# Side-chain replacements in a minibinder against a BcepMu gp16 family protein

The starting design was an 83-residue helical minibinder that lay with its first and third helices against its target, a phage-associated protein of the BcepMu gp16 family. All structures and binding outcomes described here were predicted by computation, and none was measured in an experiment.

Target sequence, which may be one domain of the protein: MKIDNANHIHAALRAQGMSCRAWGIEHGYHPRTVLDCIKAFAPNMKRKPKRPLSRQIVADLSKTIGVDLLGEENE

Starting binder sequence: SELRDLKAEQEAEMAKLLAKNPNATDARAKFDALMDEMDADIDAVEKYESSGQGPLSANEKGALVWKYEMKYLSIAEEVKASQ

In silico complex, binder last:
Amino acid sequence: MKIDNANHIHAALRAQGMSCRAWGIEHGYHPRTVLDCIKAFAPNMKRKPKRPLSRQIVADLSKTIGVDLLGEENE
Amino acid sequence: SELRDLKAEQEAEMAKLLAKNPNATDARAKFDALMDEMDADIDAVEKYESSGQGPLSANEKGALVWKYEMKYLSIAEEVKASQ
Repeated sequence: MKIDNANHIHAALRAQGMSCRAWGIEHGYHPRTVLDCIKAFAPNMKRKPKRPLSRQIVADLSKTIGVDLLGEENE
Repeated sequence: SELRDLKAEQEAEMAKLLAKNPNATDARAKFDALMDEMDADIDAVEKYESSGQGPLSANEKGALVWKYEMKYLSIAEEVKASQ
């Protein structure tokens, strides 16, 4: 699955049987924080998380969906 | 379908939340309305795909998932706040 925007991330999680909310609970993250991270740091937003917690969340999301969301290249 | 699975997930979680907060009658009504809206979208998606126009793109599926997660989370917080 090609991952460019927040909707693609939501679809990738759902394809694994998870909402971002359920995924967040499973990983110990507050659901609203996960939602905000997906919105803010999808590849098409051309932004990288700077705060440690946000970086951790995006790294863990990358592992789950099999796509490097922390990559340096912006679109 | 992925929306049917999401609906079942939200129904199961909301049932637990409402059991802990039985006086959240406004939030319960909002959740029932959300489930009616979700049923309509599920029906529309299934008709779209059966017409040979589908499947929905990842963007379209993700937009629907996000829509219902945003609305659900707002309602769930309202239930938790009803003390």

Binder helix 3 supplied most of the interface. At its beginning, A58 rested against target M1, and N59 hydrogen-bonded to target N5 and N7. In the middle, V65 lay against target H10 and R14, and W66 against target H10 and K39. Farther along, E69 engaged target S19 and R21, M70 met target L35, Y72 leaned on target R21, and L73 covered target P31 and R32.

Binder helix 1 presented glutamates to the target's arginines. E2 lay against target R14, E9 formed salt bridges with target R14 and R21 and a hydrogen bond to S19, and E13 paired with target R21. Each trial made one replacement in the template, meaning the best design up to that point.

## Trial 1: E69A

When E69A was examined, predicted binding to the target was greatly diminished. The glutamate had hydrogen-bonded to target S19 and formed a salt bridge with target R21. Alanine can do neither, which probably explains why the variant could not be placed reliably on the target. E69 was retained.

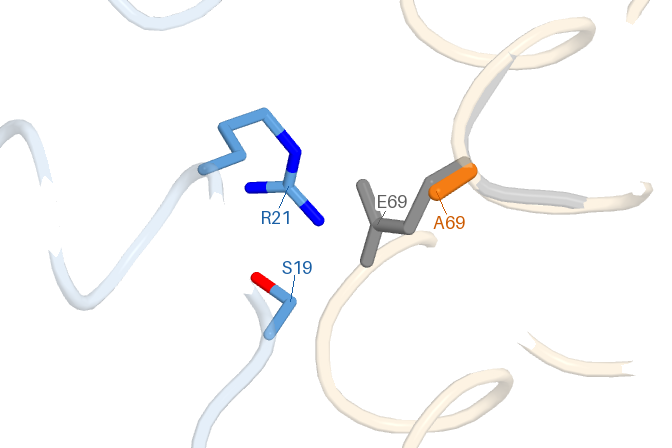
E69A overlaid on the template's pose near target S19 and R21, with the old side chain in gray, the new one in orange and target residues in blue. The close-ups each come from a single predicted structure, whose polar contacts are dashed; only those that persist from model to model count as bonds in the text.

## Trial 2: L73T

The computed consequence of L73T was severely weakened binding. Leucine had rested on target P31 and R32, whereas the threonine variant had no well-defined position. The shorter, more polar side chain may have given up nonpolar contact that this template needed. The starting design remained the template.

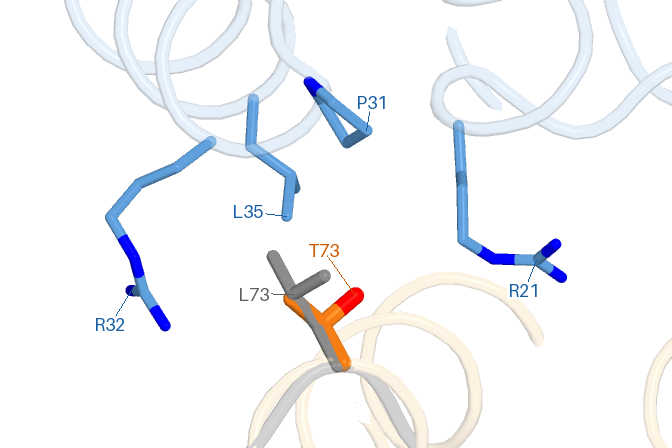
L73T overlaid on the template's pose, with target R21, P31, R32 and L35.

## Trial 3: E13M

Set against the template, the E13M variant was predicted to be a far weaker binder. E13 had both lain against target R21 and paired with its charge. Methionine offers a long side chain but no charge, so loss of the salt bridge was a likely cause. No dependable complex emerged, and the replacement was dropped.

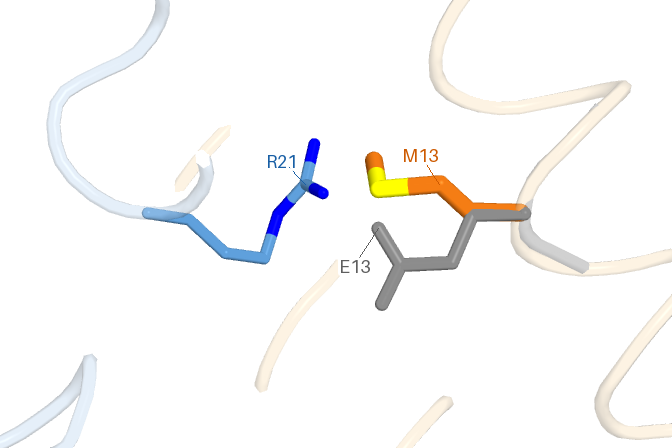
E13M superimposed on the template's pose beside target R21.

## Trial 4: N59D

With N59D, the binder appeared in the model to bind more tightly. Aspartate kept the hydrogen bonds to target N5 and N7, and its charged carboxylate may have been a better acceptor than the amide. Elsewhere, binder E69 gained contact with target C20 and the backbone of R21, and binder E77 formed a salt bridge with target R32, while binder E9 lost its bridge to R21. N59D entered the template.

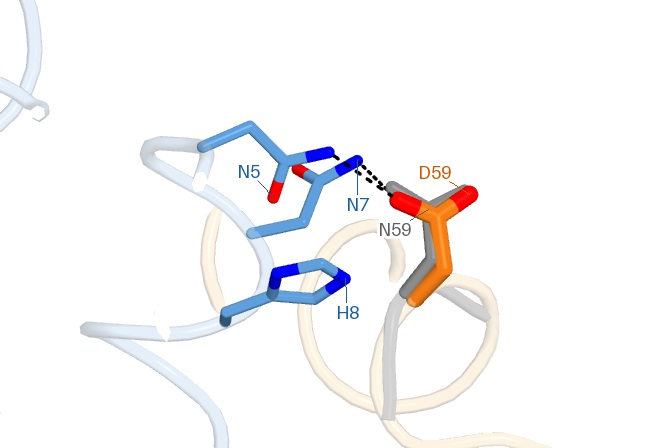
N59D with target N5, N7 and H8.

## Trial 5: E2F

Once E2F was made, predicted recognition of the target improved. Both side chains lay against target R14, and the only contact change elsewhere was that binder E69 ceased to rest on target C20. An aromatic ring can cover an arginine's aliphatic stem or attract its charged head, either of which could account for the gain. F2 was carried forward alongside D59.

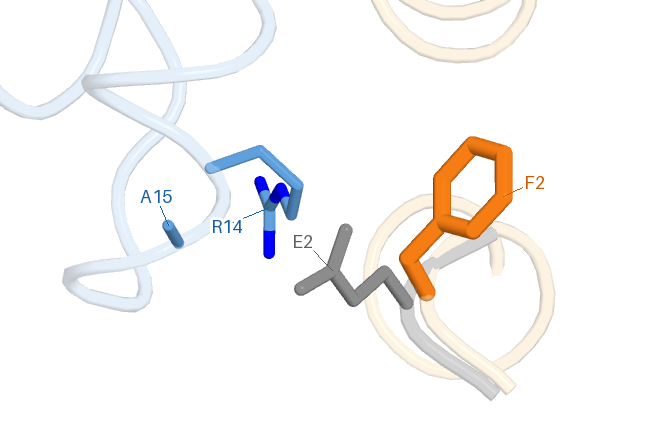
E2F beside target R14 and A15.

## Trial 6: L73T with F2 and D59

Here L73T was examined again, and predicted binding was enhanced by it. Threonine lay against target R32 and L35, where leucine had met P31 and R32. Binder E69 settled against target C20 and hydrogen-bonded to its backbone, giving up the salt bridge to R21. Binder M70 left target L35, and binder K80 came close to the like charge of target R21.

The same replacement had been very damaging in the starting design. Perhaps F2 and D59 now held the binder well enough for helix 3 to adjust around the smaller residue, although their roles were not separated. T73 joined the template.

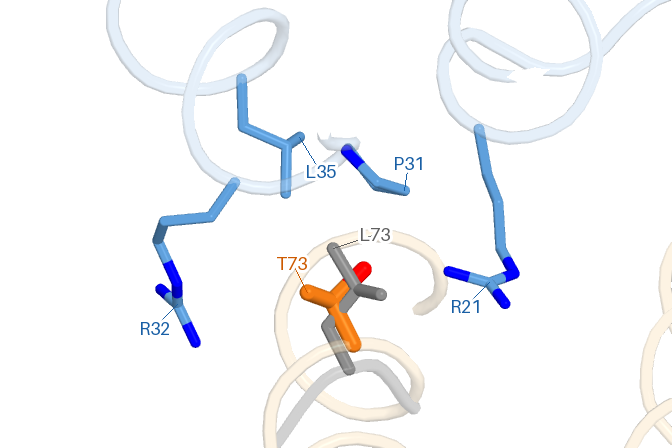
L73T among target R21, P31, R32 and L35.

## Trial 7: D59N

The reversal D59N resulted in much weaker predicted binding. In this template, aspartate hydrogen-bonded to target N5 and H8 and rested against H8, while asparagine bonded to N5 and N7. The carboxylate had now been preferred in two backgrounds, suggesting that its charge mattered more than its exact partners. D59 stayed.

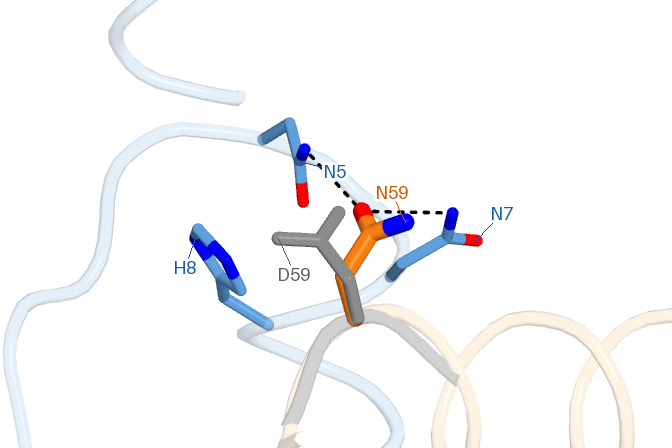
D59N next to target N5, N7 and H8.

## Trial 8: V65L

Compared with the template, the V65L variant was a far weaker binder in the prediction. Leucine touched target H10 and R14 just as valine had, and binder M70 regained target L35, so the contacts did not explain the loss. The site may simply have fitted the compact valine better. V65 was kept.

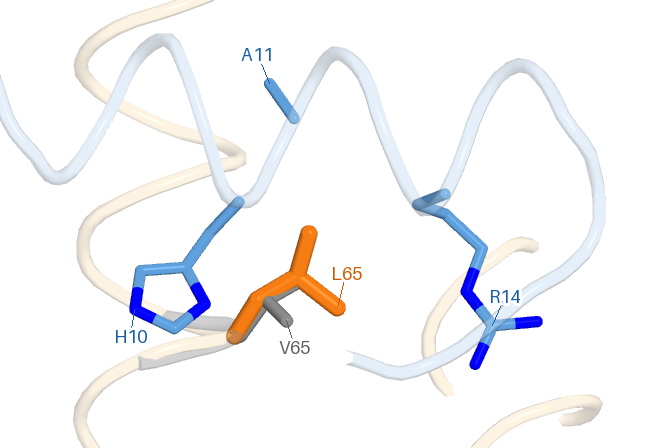
V65L facing target H10, A11 and R14.

## Trial 9: A58H

With A58H, the modelled binder appeared to hold the target much less tightly. Alanine had only grazed target M1, N7, H8 and A11, and the histidine variant found no reliable placement. Light contact with several neighbors can indicate a confined space, and this one probably had no room for an imidazole ring. The template was unchanged.

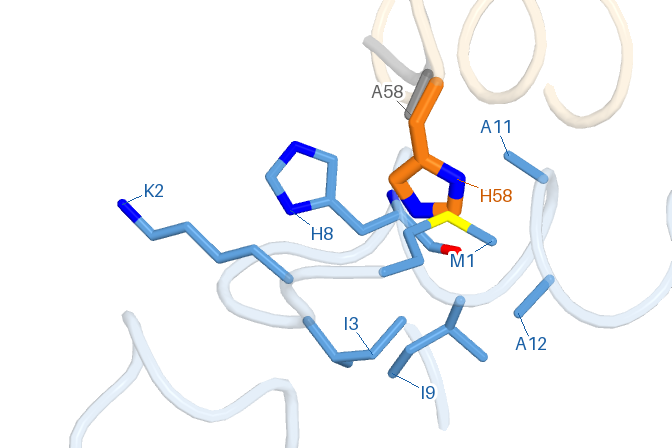
A58H overlaid on the template's pose, with target residues including M1, H8 and A11.

## Trial 10: W66M

When W66M was made, computed recognition of the target deteriorated sharply. Tryptophan had spanned target A6, H10 and K39, whereas methionine reached only H10. A narrow, flexible chain was apparently a poor substitute for the broad indole surface, and W66 remained.

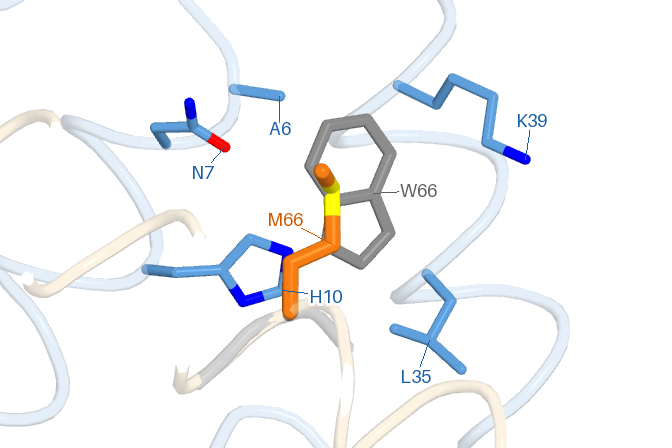
W66M with target A6, N7, H10, L35 and K39.

## Trial 11: E77P

E77P was examined next and greatly diminished predicted binding. The salt bridge to target R32 disappeared, and proline made no lasting contact with the target. Binder D59 and E69 shifted their contacts, and M70 returned to target L35. Because proline also tends to distort a helix, the lost charge could not be separated from possible damage to helix 3. E77 was retained.

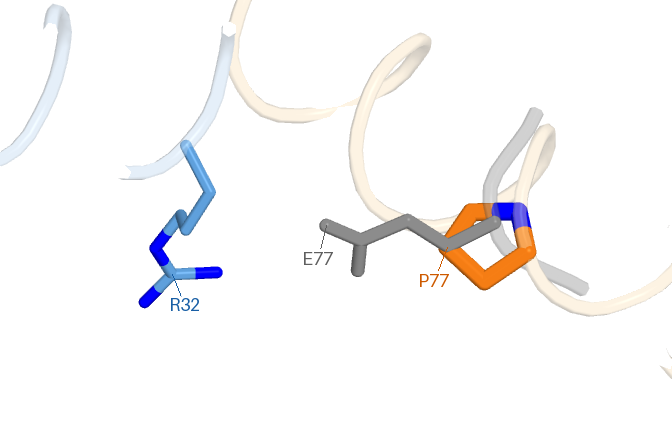
E77P opposite target R32.

## Trial 12: E13L

The predicted consequence of E13L was a large loss of binding. Leucine still lay against target R21 but could not form the salt bridge. A hydrogen bond from binder E9 to target S19 and contact between binder M70 and target L35 did not compensate. Together with E13M, this suggested that position 13 needed its negative charge, and the glutamate stayed.

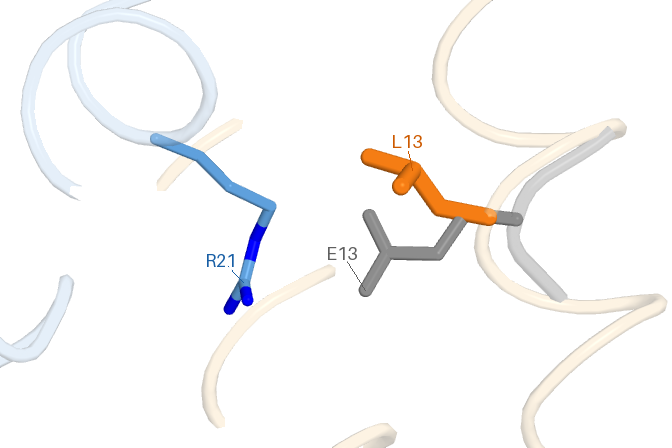
E13L beside target R21.

## Trial 13: E9K

Set against the template, the E9K variant was computed to be a much weaker binder. E9 had formed a salt bridge with target R14, and with lysine the binder's position became uncertain. The charge reversal presumably turned attraction into repulsion on a surface bearing both R14 and R21. The replacement was discarded.

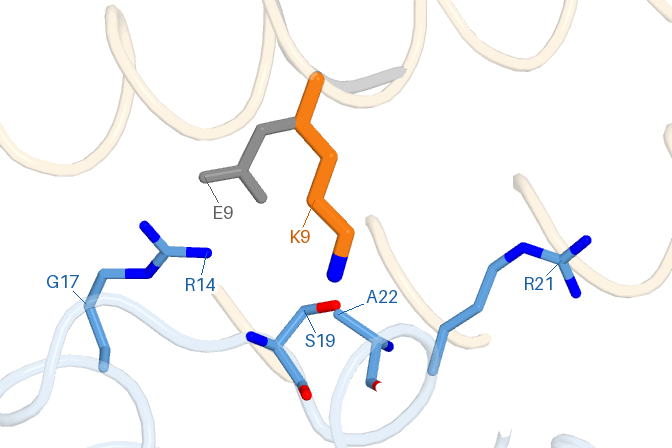
E9K superimposed on the template's pose near target R14, S19 and R21.

## Trial 14: A63T

With A63T, the binder was predicted to bind far less tightly. Alanine had merely brushed target N7, yet the threonine variant gave no trustworthy complex. Its branched side chain may have crowded N7 or suited the helix less well, though the contacts alone did not establish a cause. A63 was kept.

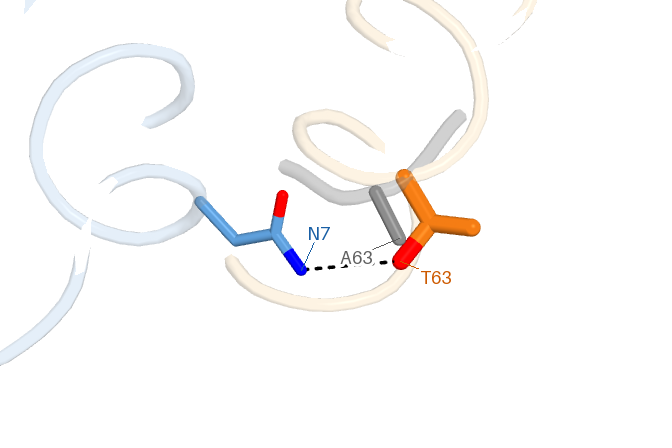
A63T near target N7.

## Trial 15: A63G

When A63G was made, predicted recognition deteriorated, though less than with threonine. Glycine kept the faint contact with target N7. Nearby, binder D59 lost its hold on target H8 and gained a backbone hydrogen bond with N7. Both glycine and threonine favor helices less than alanine does, which offered one explanation for both results. The template again kept A63.

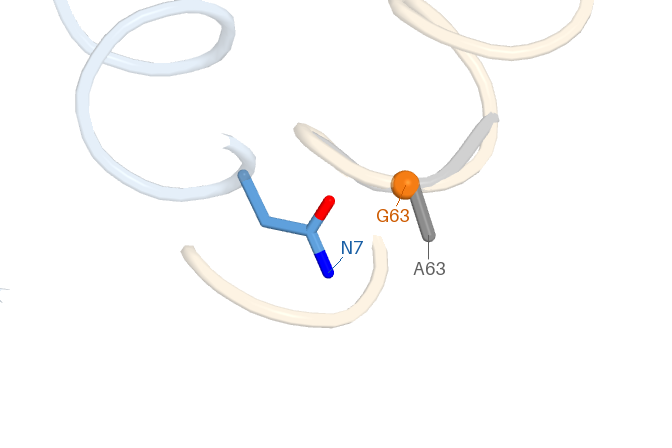
A63G near target N7.

## Trial 16: G62Q

On examination, G62Q strongly diminished modelled binding. Glycine had made only glancing contact with target N7, H10 and A11, and the glutamine variant could not be positioned with any certainty. The absence of a side chain probably let binder helix 3 approach the target helix closely. G62 remained.

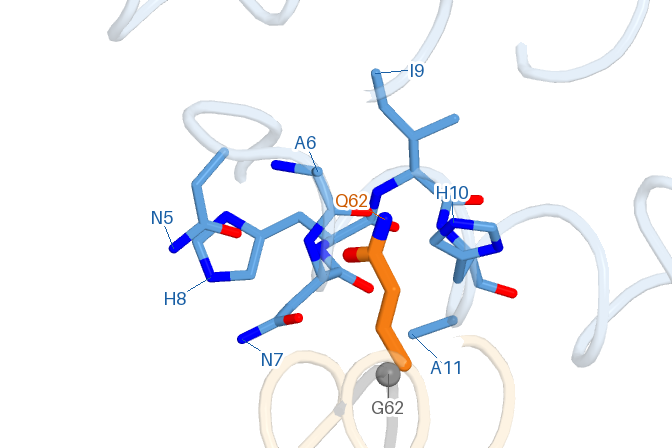
G62Q overlaid on the template's pose, with target residues N5 through A11.

## Trial 17: K80E

The consequence of K80E was strengthened binding in the prediction. Lysine had placed a positive charge near target R21, and glutamate formed a salt bridge with it instead. Binder D59 also gained a hydrogen bond to target N7, while binder E69 lost one to target S19. The benefit could have come from relieving repulsion, adding attraction or both. K80E was taken into the template.

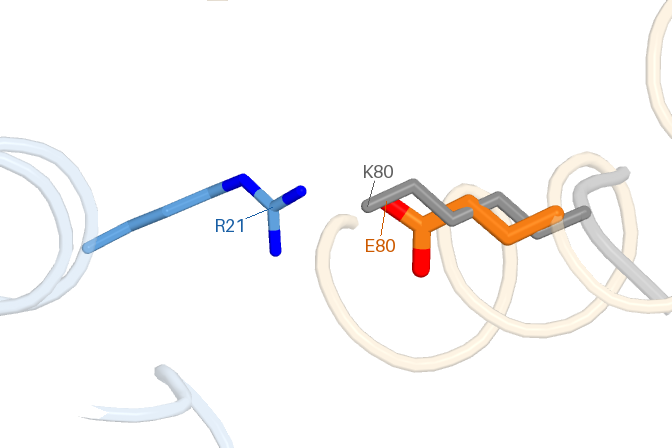
K80E opposite target R21.

## Trial 18: W66F

Relative to the template, the W66F variant was predicted to be a weaker binder. Phenylalanine kept target H10 and reached L35, but lost A6 and K39. The penalty was smaller than that of methionine in the previous template, suggesting that a smaller aromatic ring could do part of the indole's work. W66 was retained.

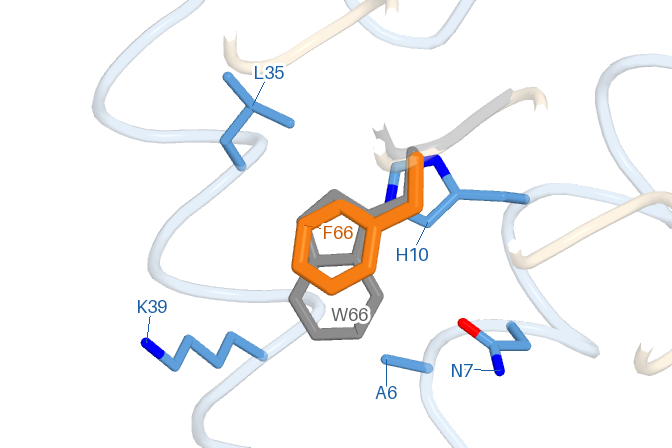
W66F with target A6, N7, H10, L35 and K39.

## Trial 19: E80A

With E80A, the modelled binder appeared to bind about as tightly as the template. Alanine gave up the salt bridge to target R21 and had no persistent target contact, while binder E69 recovered its hydrogen bond to target S19. The gain from K80E therefore probably owed more to removing lysine than to forming the bridge. The template kept E80.

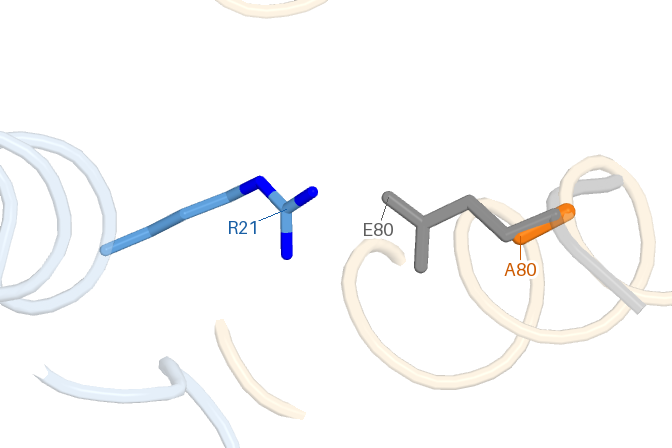
E80A opposite target R21.

## The design with E2F, N59D, L73T and K80E

The best design of the series was the template established in trial 17. It was predicted to bind far better than the starting design, and its interface was modelled with confidence.

Final binder sequence: SFLRDLKAEQEAEMAKLLAKNPNATDARAKFDALMDEMDADIDAVEKYESSGQGPLSADEKGALVWKYEMKYTSIAEEVEASQ

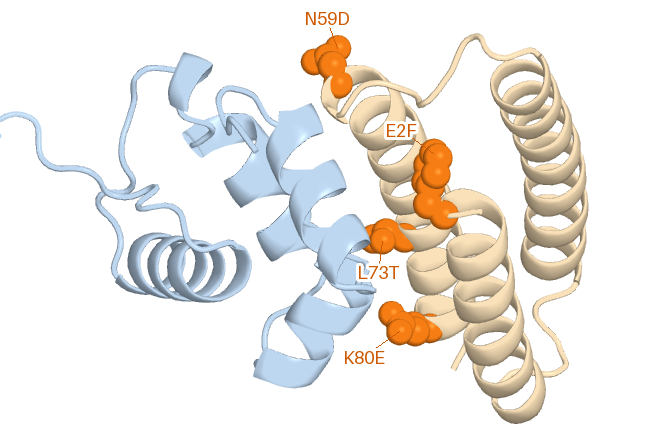
The whole final complex, with the target in pale blue, the binder in pale orange and the side chains changed by E2F, N59D, L73T and K80E as orange spheres.

## What the predictions favored against this target

The predictions favored acidic side chains facing the target's arginines: binder E9 at R14, E13 at R21 and E77 at R32, although position 77 was tested only with proline. Binder E69, which ended against target S19 and C20, was much preferred to alanine in the starting design. Position 80 accepted glutamate or alanine, and position 59 did best with aspartate near target N5, N7 and H8.

For packing, the preferred binder residues were an aromatic F2 on target R14, a compact V65 on H10 and R14, and a broad W66 across A6, H10 and K39. Binder T73 suited target R32 and L35, but only in the background containing F2 and D59. Binder M70, Y72 and S74 also met the target in the final complex, but were never varied.

Where helix 3 approached the target's N-terminal region, the predictions favored the small residues A58, G62 and A63. They argued against added bulk at those positions, glycine at 63, proline at 77, nonpolar replacements at 13, smaller side chains at 66, and lysine near the target's arginines.